User: The target is a DUF2188 domain-containing protein from Pseudomonas, possibly just one domain of it.

Target sequence: MNTYRIERTSTGWAMFRARNTRPTIEAFTKEELITMAAELLAGKNASIRIKNTNGTFQELRLQTWREESPDREGQIQETRR

Starting nanobody, numbered sequentially along the chain: QVQLVESGGGLVQAGDSLRLSCAASGRTFSTTVMGWFRQALGKEREFVAVIVWSSGATYYTDSVKGRFTISRDNAKNTVYLQMNSLKPEDTAVYYCARIDLDRYSGSMFRINKTYWGQGTQVTVSS

This is the structural model for those sequences.
């Protein structure tokens, strides 16, 4: 599995692969960085830990086609197809 | 050119469900990510869920996984967020966003254009 971190930098925000100190992508805002990461990692097994400016963390995990079937007790309205 | 119109927010009780909608007027773009971010009073805006338009891949923050579902209707250029089992901690202004991306030299993406909705308040009382 591939792991990434997203952190604030002196010029904005960056995503780093696990142990790397060199960014994989950079953006001016956290939201833009997250959307770039989503596009870059689409279709891959990856996890991203986002370090907020106050030091707390938010975890982002890929939820792709691999586990397509919903497991909600048959309640969900299945109109997305 | 593109406008995002959010709807579906409101005041509900813990355990209730809500469905947010975000309709995009204007054209689709080949490399687009749409989704939802939220901001609670006194906190920084946080990621909730996004959908990558070309592939349909979805991403969620862990705190909403299993309770929230992002989906889309391509014919209506609309993104939905189904929010089940709502908790007081979900209280926030929910913003729809659309980010269009270009590829540029060096195989990197760059932001073409970022669009934000005005936000819709969701309040969950205990």
């Amino acid at each position: 599995m591939n792991t990434y971190r997203i952190e604030r930098t002196s010029t904005g925000w960056a995503m780093f692969r696990a142990r790397n100190t060199r960014p994989t992508i950079e953006a001016f805002t956290k939201e833009e960085l997250i959307t770039m990461a989503a596009e870059l990692l689409a279709g891959k097994n990856a996890s991203i830990r986002i370090k907020n400016t106050n030091g707390t963390f938010q975890e982002l995990r890929l939820q792709t086609w691999r586990e397509e079937s919903p497991d909600r007790e048959g309640q969900i309205q299945e109109t997305r197809r | 050119q593109v406008q995002l119109v959010e709807s579906g927010g409101g005041l509900v009780q813990a355990g209730d469900s809500l469905r947010l909608s975000c309709a995009a007027s204007g054209r689709t773009f080949s490399t687009t990510v749409m989704g939802w971010f939220r901001q609670a009073l006194g906190k920084e805006r946080e990621f909730v869920a996004v959908i990558v338009w070309s592939s349909g891949a979805t991403y969620y923050t862990d705190s909403v996984k299993g309770r929230f579902t992002i989906s889309r209707d391509n014919a209506k250029n609309t993104v939905y967020l189904q929010m089940n089992s709502l908790k007081p901690e979900d209280t926030a202004v929910y913003y729809c966003a659309r980010i269009d991306l270009d590829r540029y030299s060096g195989s990197m993406f760059r932001i073409n254009k970022t669009y934000w909705g005005q936000g819709t308040q969701v309040t969950v009382s205990s």

Expert: All the structures and binding effects discussed here are computed predictions, not measurements.

User: Does Leu101Pro, in CDR3, cost us anything in binding to the target?

Expert: Yes, binding is predicted to drop. Leu101 rests against the target's Met36 and Glu39, while the proline design yields no reliable model of the complex. Proline probably shortens the reach to that helix and constrains the loop. The starting design stays the parent sequence.

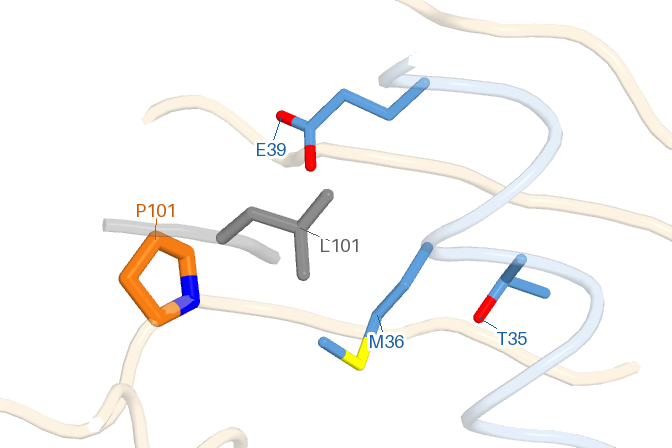
Leu101Pro beside target Thr35, Met36 and Glu39, with the old side chain gray, the new one orange and target residues blue. Each close-up shows one of several predicted models, with close polar atoms joined by dashes; the text follows the consensus of the predictions, so the two can differ.

User: Does Ile111Glu, also in CDR3, favour binding or disfavour it?

Expert: The prediction favours it. Ile111 lies against target Glu32 and Met36, whereas glutamate makes no lasting contact. The binder's Arg103 and Ser107 now reach target Leu40, its Phe109 trades target Glu39 and Leu40 for Ile25, and its Thr31 leaves Glu39. The benefit may come from the loop resettling once this position lets go. Glu111 joins the parent sequence.

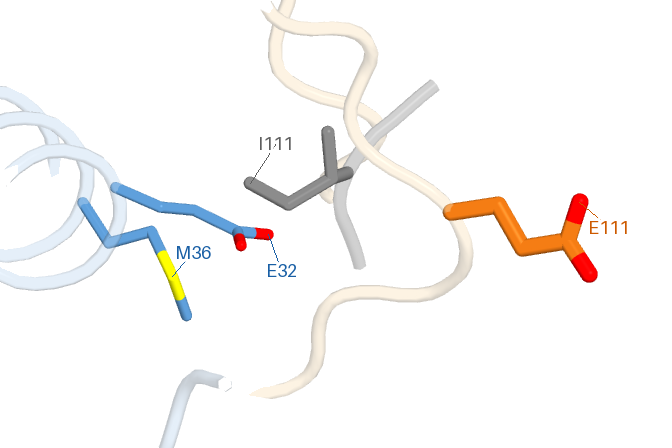
Ile111Glu near target Glu32 and Met36.

User: Is binding preserved, improved, or reduced following Leu101Tyr in CDR3?

Expert: Sharply reduced, in the prediction. Tyrosine still meets target Met36 and Glu39, but the nanobody sits differently. Its Arg45 loses a salt bridge to target Glu31, while its Thr61 and Arg103 leave target Gln58 and Leu40, respectively. The ring seems too bulky here, and Leu101 stays.

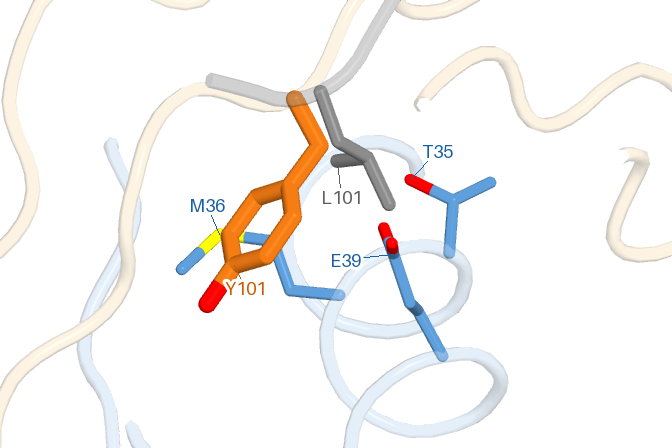
Tyrosine replacing Leu101 by target Thr35, Met36 and Glu39.

User: Is there a binding cost to Tyr59Asn, in CDR2?

Expert: No, predicted binding holds about level. Tyr59 hydrogen-bonds to the backbone of target Ala38 and Ala42 and lies against Ala38 and Leu62. Asparagine keeps only the Leu62 contact, suggesting that those hydrogen bonds add little overall. The parent sequence is unchanged.

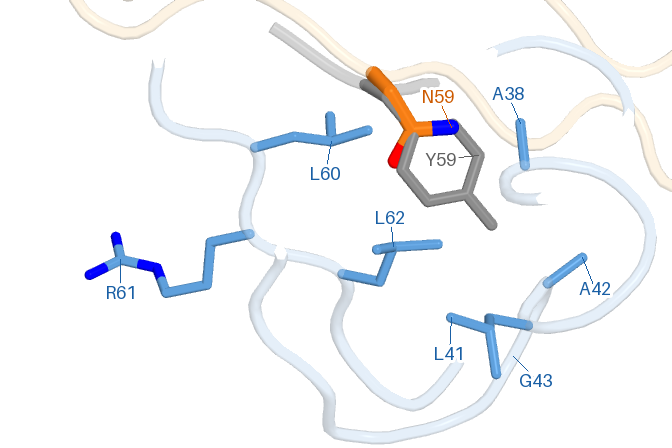
Tyr59Asn among target Ala38, Ala42, Leu60 and Leu62.

User: Do Val52Arg and Gly56His, both in CDR2, favour binding or disfavour it?

Expert: They are predicted to disfavour it strongly. In the parent sequence, Val52 sits against target Ala38 and Glu39, and Gly56 has no stable partner. The new design cannot be placed confidently on the target. Arginine may crowd the helix, but either substitution could be responsible, and neither is kept.

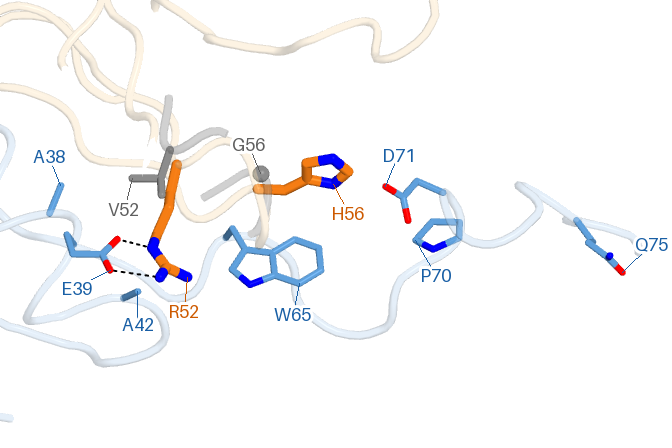
Val52Arg and Gly56His, with target residues including Ala38, Glu39 and Ala42.

User: Does Leu101Phe in CDR3 preserve, improve, or reduce binding?

Expert: It greatly reduces predicted binding. Phenylalanine keeps leucine's contact with target Glu39 but loses Met36. The nanobody moves, and its Arg103 and Ser107 come off target Leu40. Since tyrosine fares similarly, the ring itself is the likely problem, with or without a hydroxyl. Leu101 remains.

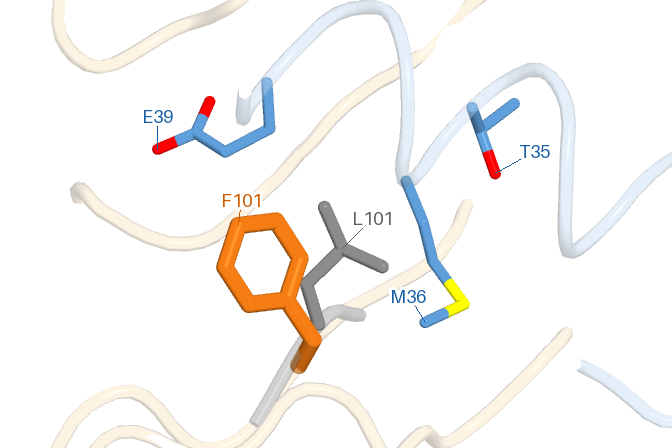
Leu101Phe against target Thr35, Met36 and Glu39.

User: Do Ser55Asp in CDR2 and Leu101Ile in CDR3 cost us any binding?

Expert: Yes, the modelled binding weakens. Ser55 only grazes target Ala42, and aspartate just brushes Ala42, Gly43 and Glu67. Isoleucine retains Met36 and Glu39, yet the nanobody repositions, gaining contacts at target Glu39 and Ala42 while losing others at Gln58 and Leu40. Isoleucine's branching near the backbone could matter, as could the added charge. Both are dropped.

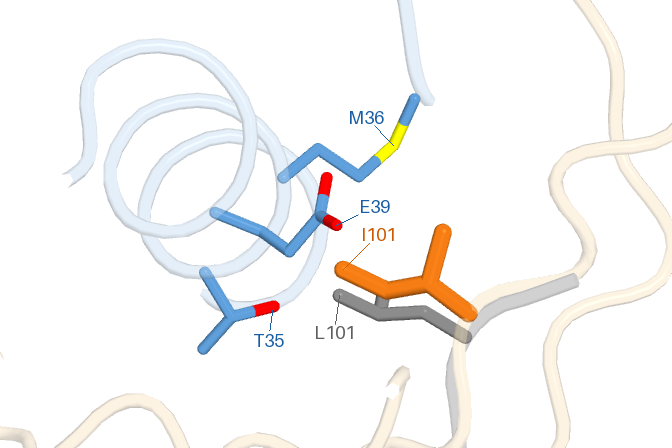
Leu101Ile next to target Thr35, Met36 and Glu39.

User: Is Glu111Thr, in CDR3, favourable or unfavourable for binding?

Expert: Unfavourable, by the prediction. Unlike glutamate, threonine touches target Glu32, and the binding geometry changes. The binder's Thr114 hydrogen-bonds to that residue, its Phe109 returns from target Ile25 to Glu39 and Leu40, and its Arg103 and Ser107 lose Leu40. This resembles the isoleucine arrangement, suggesting that the loop sits better with position 111 disengaged. Glu111 stays.

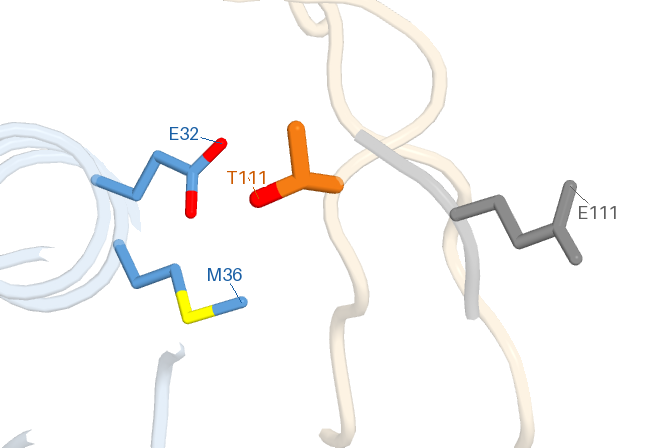
Glu111Thr alongside target Glu32 and Met36.

User: Is binding preserved, improved, or reduced following Tyr59Met in CDR2?

Expert: Improved, according to the model. Methionine gives up tyrosine's hydrogen bonds but keeps target Ala38 and Leu62 and adds Ile34 and Leu60. The binder's Ala57 also meets target Ala42. A flexible, nonpolar chain probably fills this hydrophobic patch better than a rigid ring or a short amide. Met59 enters the parent sequence.

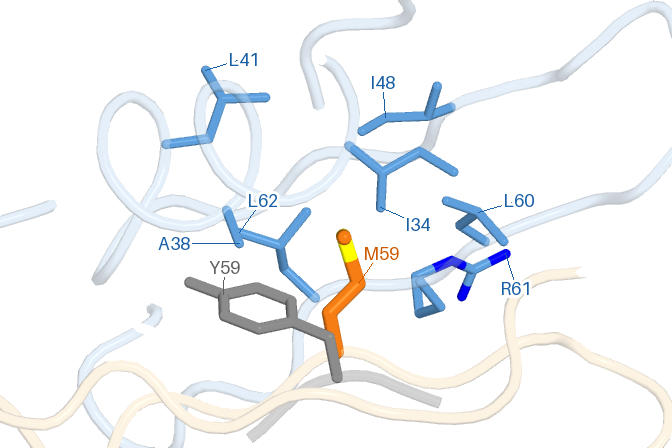
Tyr59Met amid target Ile34, Ala38, Leu60 and Leu62.

User: Do we lose any binding with Val52Tyr in CDR2 and Ile99Gln in CDR3?

Expert: Yes, a large loss is predicted. Val52 contacts target Ala38 and Glu39, and Ile99 contacts Thr35, but no dependable complex emerges once both are replaced. As with arginine, a large residue at 52 may not fit, though neither is tested alone. The parent sequence stands.

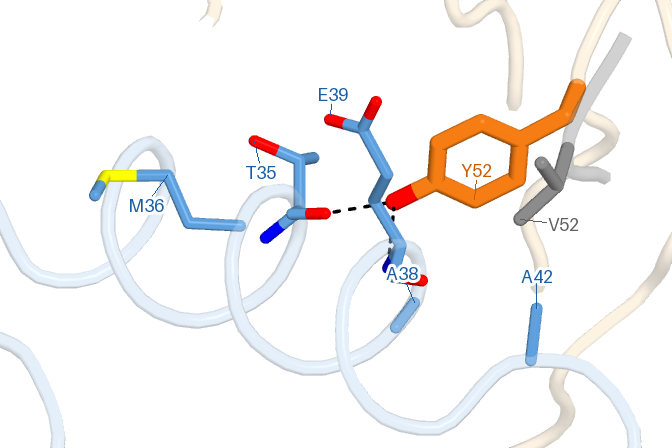
Val52Tyr by target Ala38, Glu39 and Ala42.

User: Does Ile99Asp, in CDR3, favour binding or disfavour it?

Expert: Neither, it seems from the prediction. Aspartate keeps isoleucine's contact with target Thr35 and adds a hydrogen bond to it, but brings its negative charge close to target Glu32. Elsewhere, contacts with target Glu39 and Phe28 appear, while the binder's Met59 leaves Ile34 and its Asn112 loses a hydrogen bond to Glu32. These effects may cancel, and the parent sequence keeps Ile99.

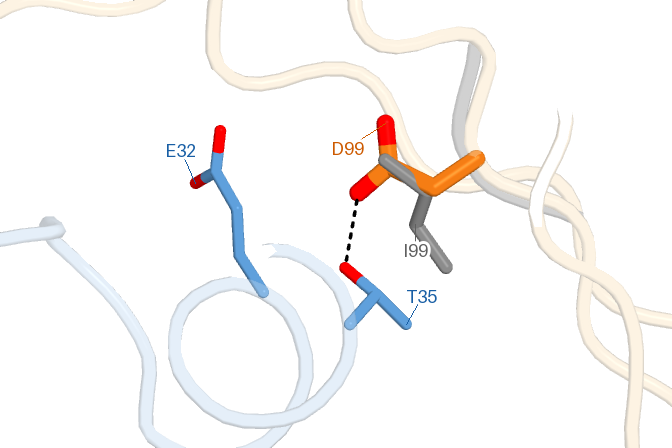
Ile99Asp near target Glu32 and Thr35.

User: What about Ala57Gly with Met59Tyr, both in CDR2: is binding preserved, improved, or reduced?

Expert: Reduced, in the model. Glycine loses alanine's contact with target Ala42, and tyrosine holds Ala38 and Leu62 without methionine's reach to Ile34 and Leu60. A backbone hydrogen bond between binder Tyr60 and target Arg61 also disappears. This fits the earlier preference for methionine, though glycine may share the cost. Neither is carried forward.

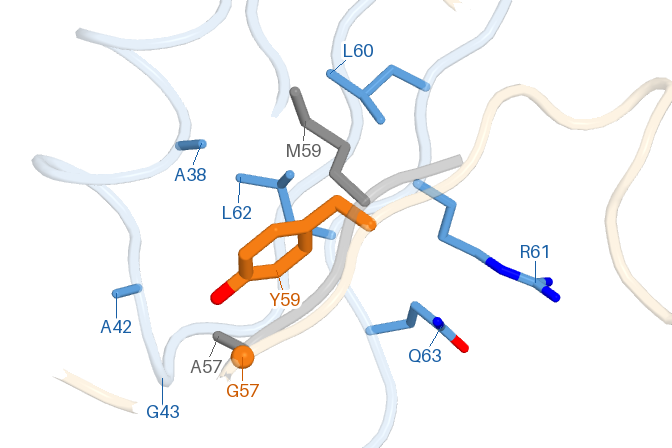
Met59Tyr and Ala57Gly with target Ala38, Ala42, Leu60 and Leu62.

User: Does Arg103Lys, in CDR3, cost us anything in binding?

Expert: No, expected binding is about the same. Lysine preserves arginine's salt bridge to target Glu39, although it loses the contact with Leu40. Positive charge may be what counts most here. The parent sequence retains Arg103.

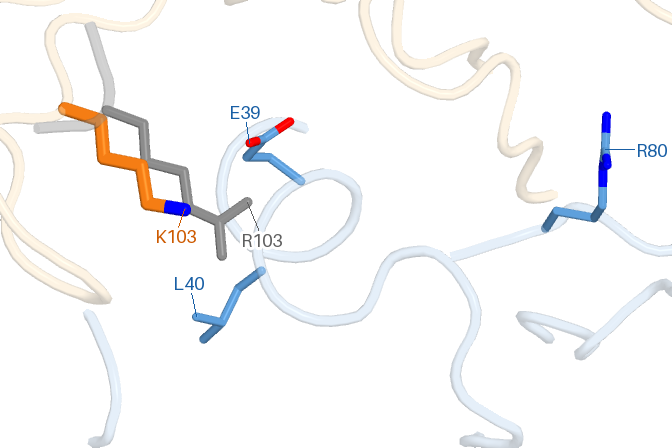
Arg103Lys beside target Glu39 and Leu40.

User: Do Thr58Ile in CDR2 and Ile99Gly in CDR3 favour binding or disfavour it?

Expert: Together they are predicted to favour it. Position 58 keeps its backbone hydrogen bond with target Gln63, while its side chain swaps a hydrogen bond to that residue for close packing. Gly99 gives up target Thr35. The binder's Phe37 takes over target Ile34 from Met59, its Phe109 gains Glu39, and its Asn112 packs less against Glu32. Better packing or a freer loop could explain the gain, so neither substitution gets sole credit. Both join the parent sequence.

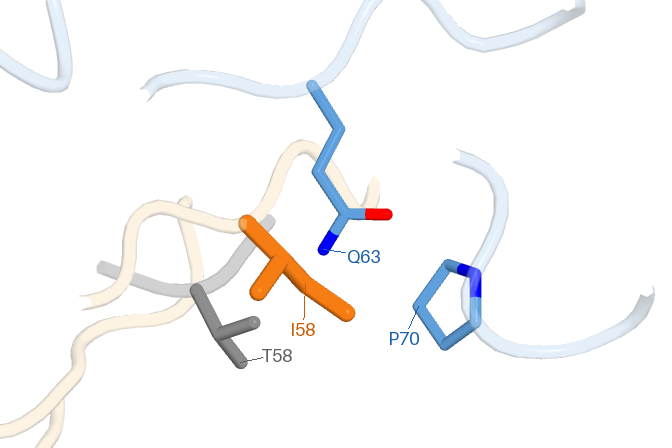
Thr58Ile near target Gln63 and Pro70.

User: Is binding preserved, improved, or reduced after Ile58Val in CDR2 and Phe109Ile in CDR3?

Expert: The prediction is reduced binding. Valine keeps the same contacts with target Gln63, but Ile109 loses phenylalanine's hold on target Ile25, Met36 and Glu39. The binder's Arg103 and Ser107 leave target Leu40, and its Asp62 loses a salt bridge to Arg61, although its Asn112 regains packing against Glu32. Removing the ring is the likelier cause, but is not tested alone. The parent sequence stays.

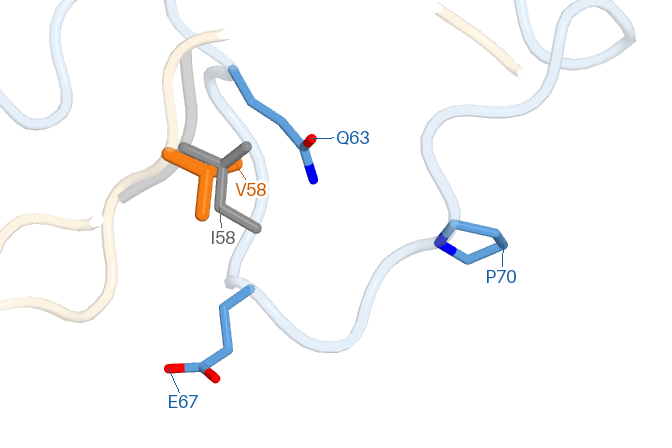
Ile58Val by target Gln63, Glu67 and Pro70.

User: Is any binding lost with Arg103Lys and Phe109Tyr, both in CDR3?

Expert: No, computed binding is essentially unchanged. Lysine keeps the salt bridge to target Glu39 and lies against it instead of Leu40. Tyrosine retains target Ile25 and Met36 and turns phenylalanine's Glu39 contact into a hydrogen bond. With both charge and ring conserved, the pair looks interchangeable with the original. The parent sequence is kept.

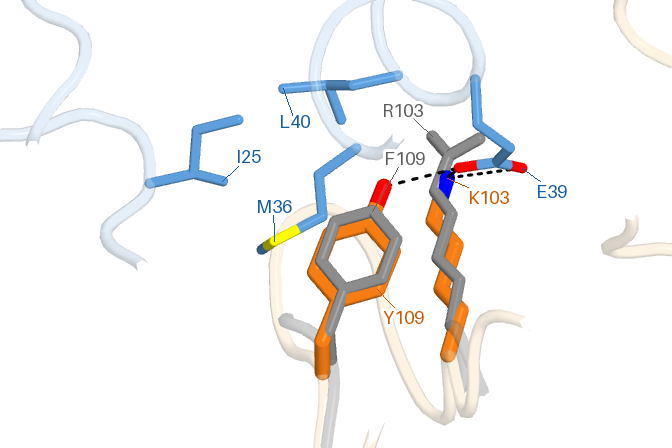
Phe109Tyr and Arg103Lys with target Ile25, Met36, Glu39 and Leu40.

User: Which design comes out best overall?

Expert: The one carrying Thr58Ile, Tyr59Met, Ile99Gly and Ile111Glu. It is predicted to bind far better than the starting design, with a confidently modelled interface.

Its sequence is: QVQLVESGGGLVQAGDSLRLSCAASGRTFSTTVMGWFRQALGKEREFVAVIVWSSGAIMYTDSVKGRFTISRDNAKNTVYLQMNSLKPEDTAVYYCARGDLDRYSGSMFRENKTYWGQGTQVTVSS

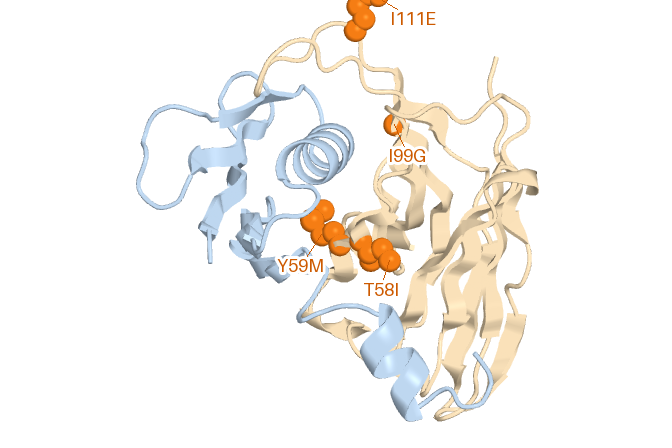
The whole final complex, with the target pale blue, the binder pale orange and side chains that differ from the start as orange spheres.

User: What does this target want from a binder?

Expert: The predictions favour nonpolar side chains of the right shape along the target helix from Glu31 to Leu40. In CDR3, that means leucine at 101 against Met36 and Glu39, an aromatic ring at 109 reaching Ile25, and arginine or lysine at 103 pairing with Glu39. Position 111 does best as glutamate, clear of the target, and position 99 need not make contact.

In CDR2, they favour methionine at 59 against target Ala38, Leu60 and Leu62. Valine at 52 and alanine at 57 lie against target Ala42, and Ile58 meets Gln63, though none of these is tested alone.

The framework also carries much of the modelled interface, without any substitution testing it. The binder's Phe37, Phe47 and Trp116 cover target Glu31, Ile34 and Leu60, its Glu44 pairs with target Lys30, and its residues 60 to 62 hydrogen-bond along the target strand from Gln58 to Arg61.

The predictions argue against proline or aromatic rings at binder position 101, and against isoleucine or threonine at 111. Bulky residues at 52 and loss of the ring at 109 also look unfavourable, although that evidence comes only from paired substitutions.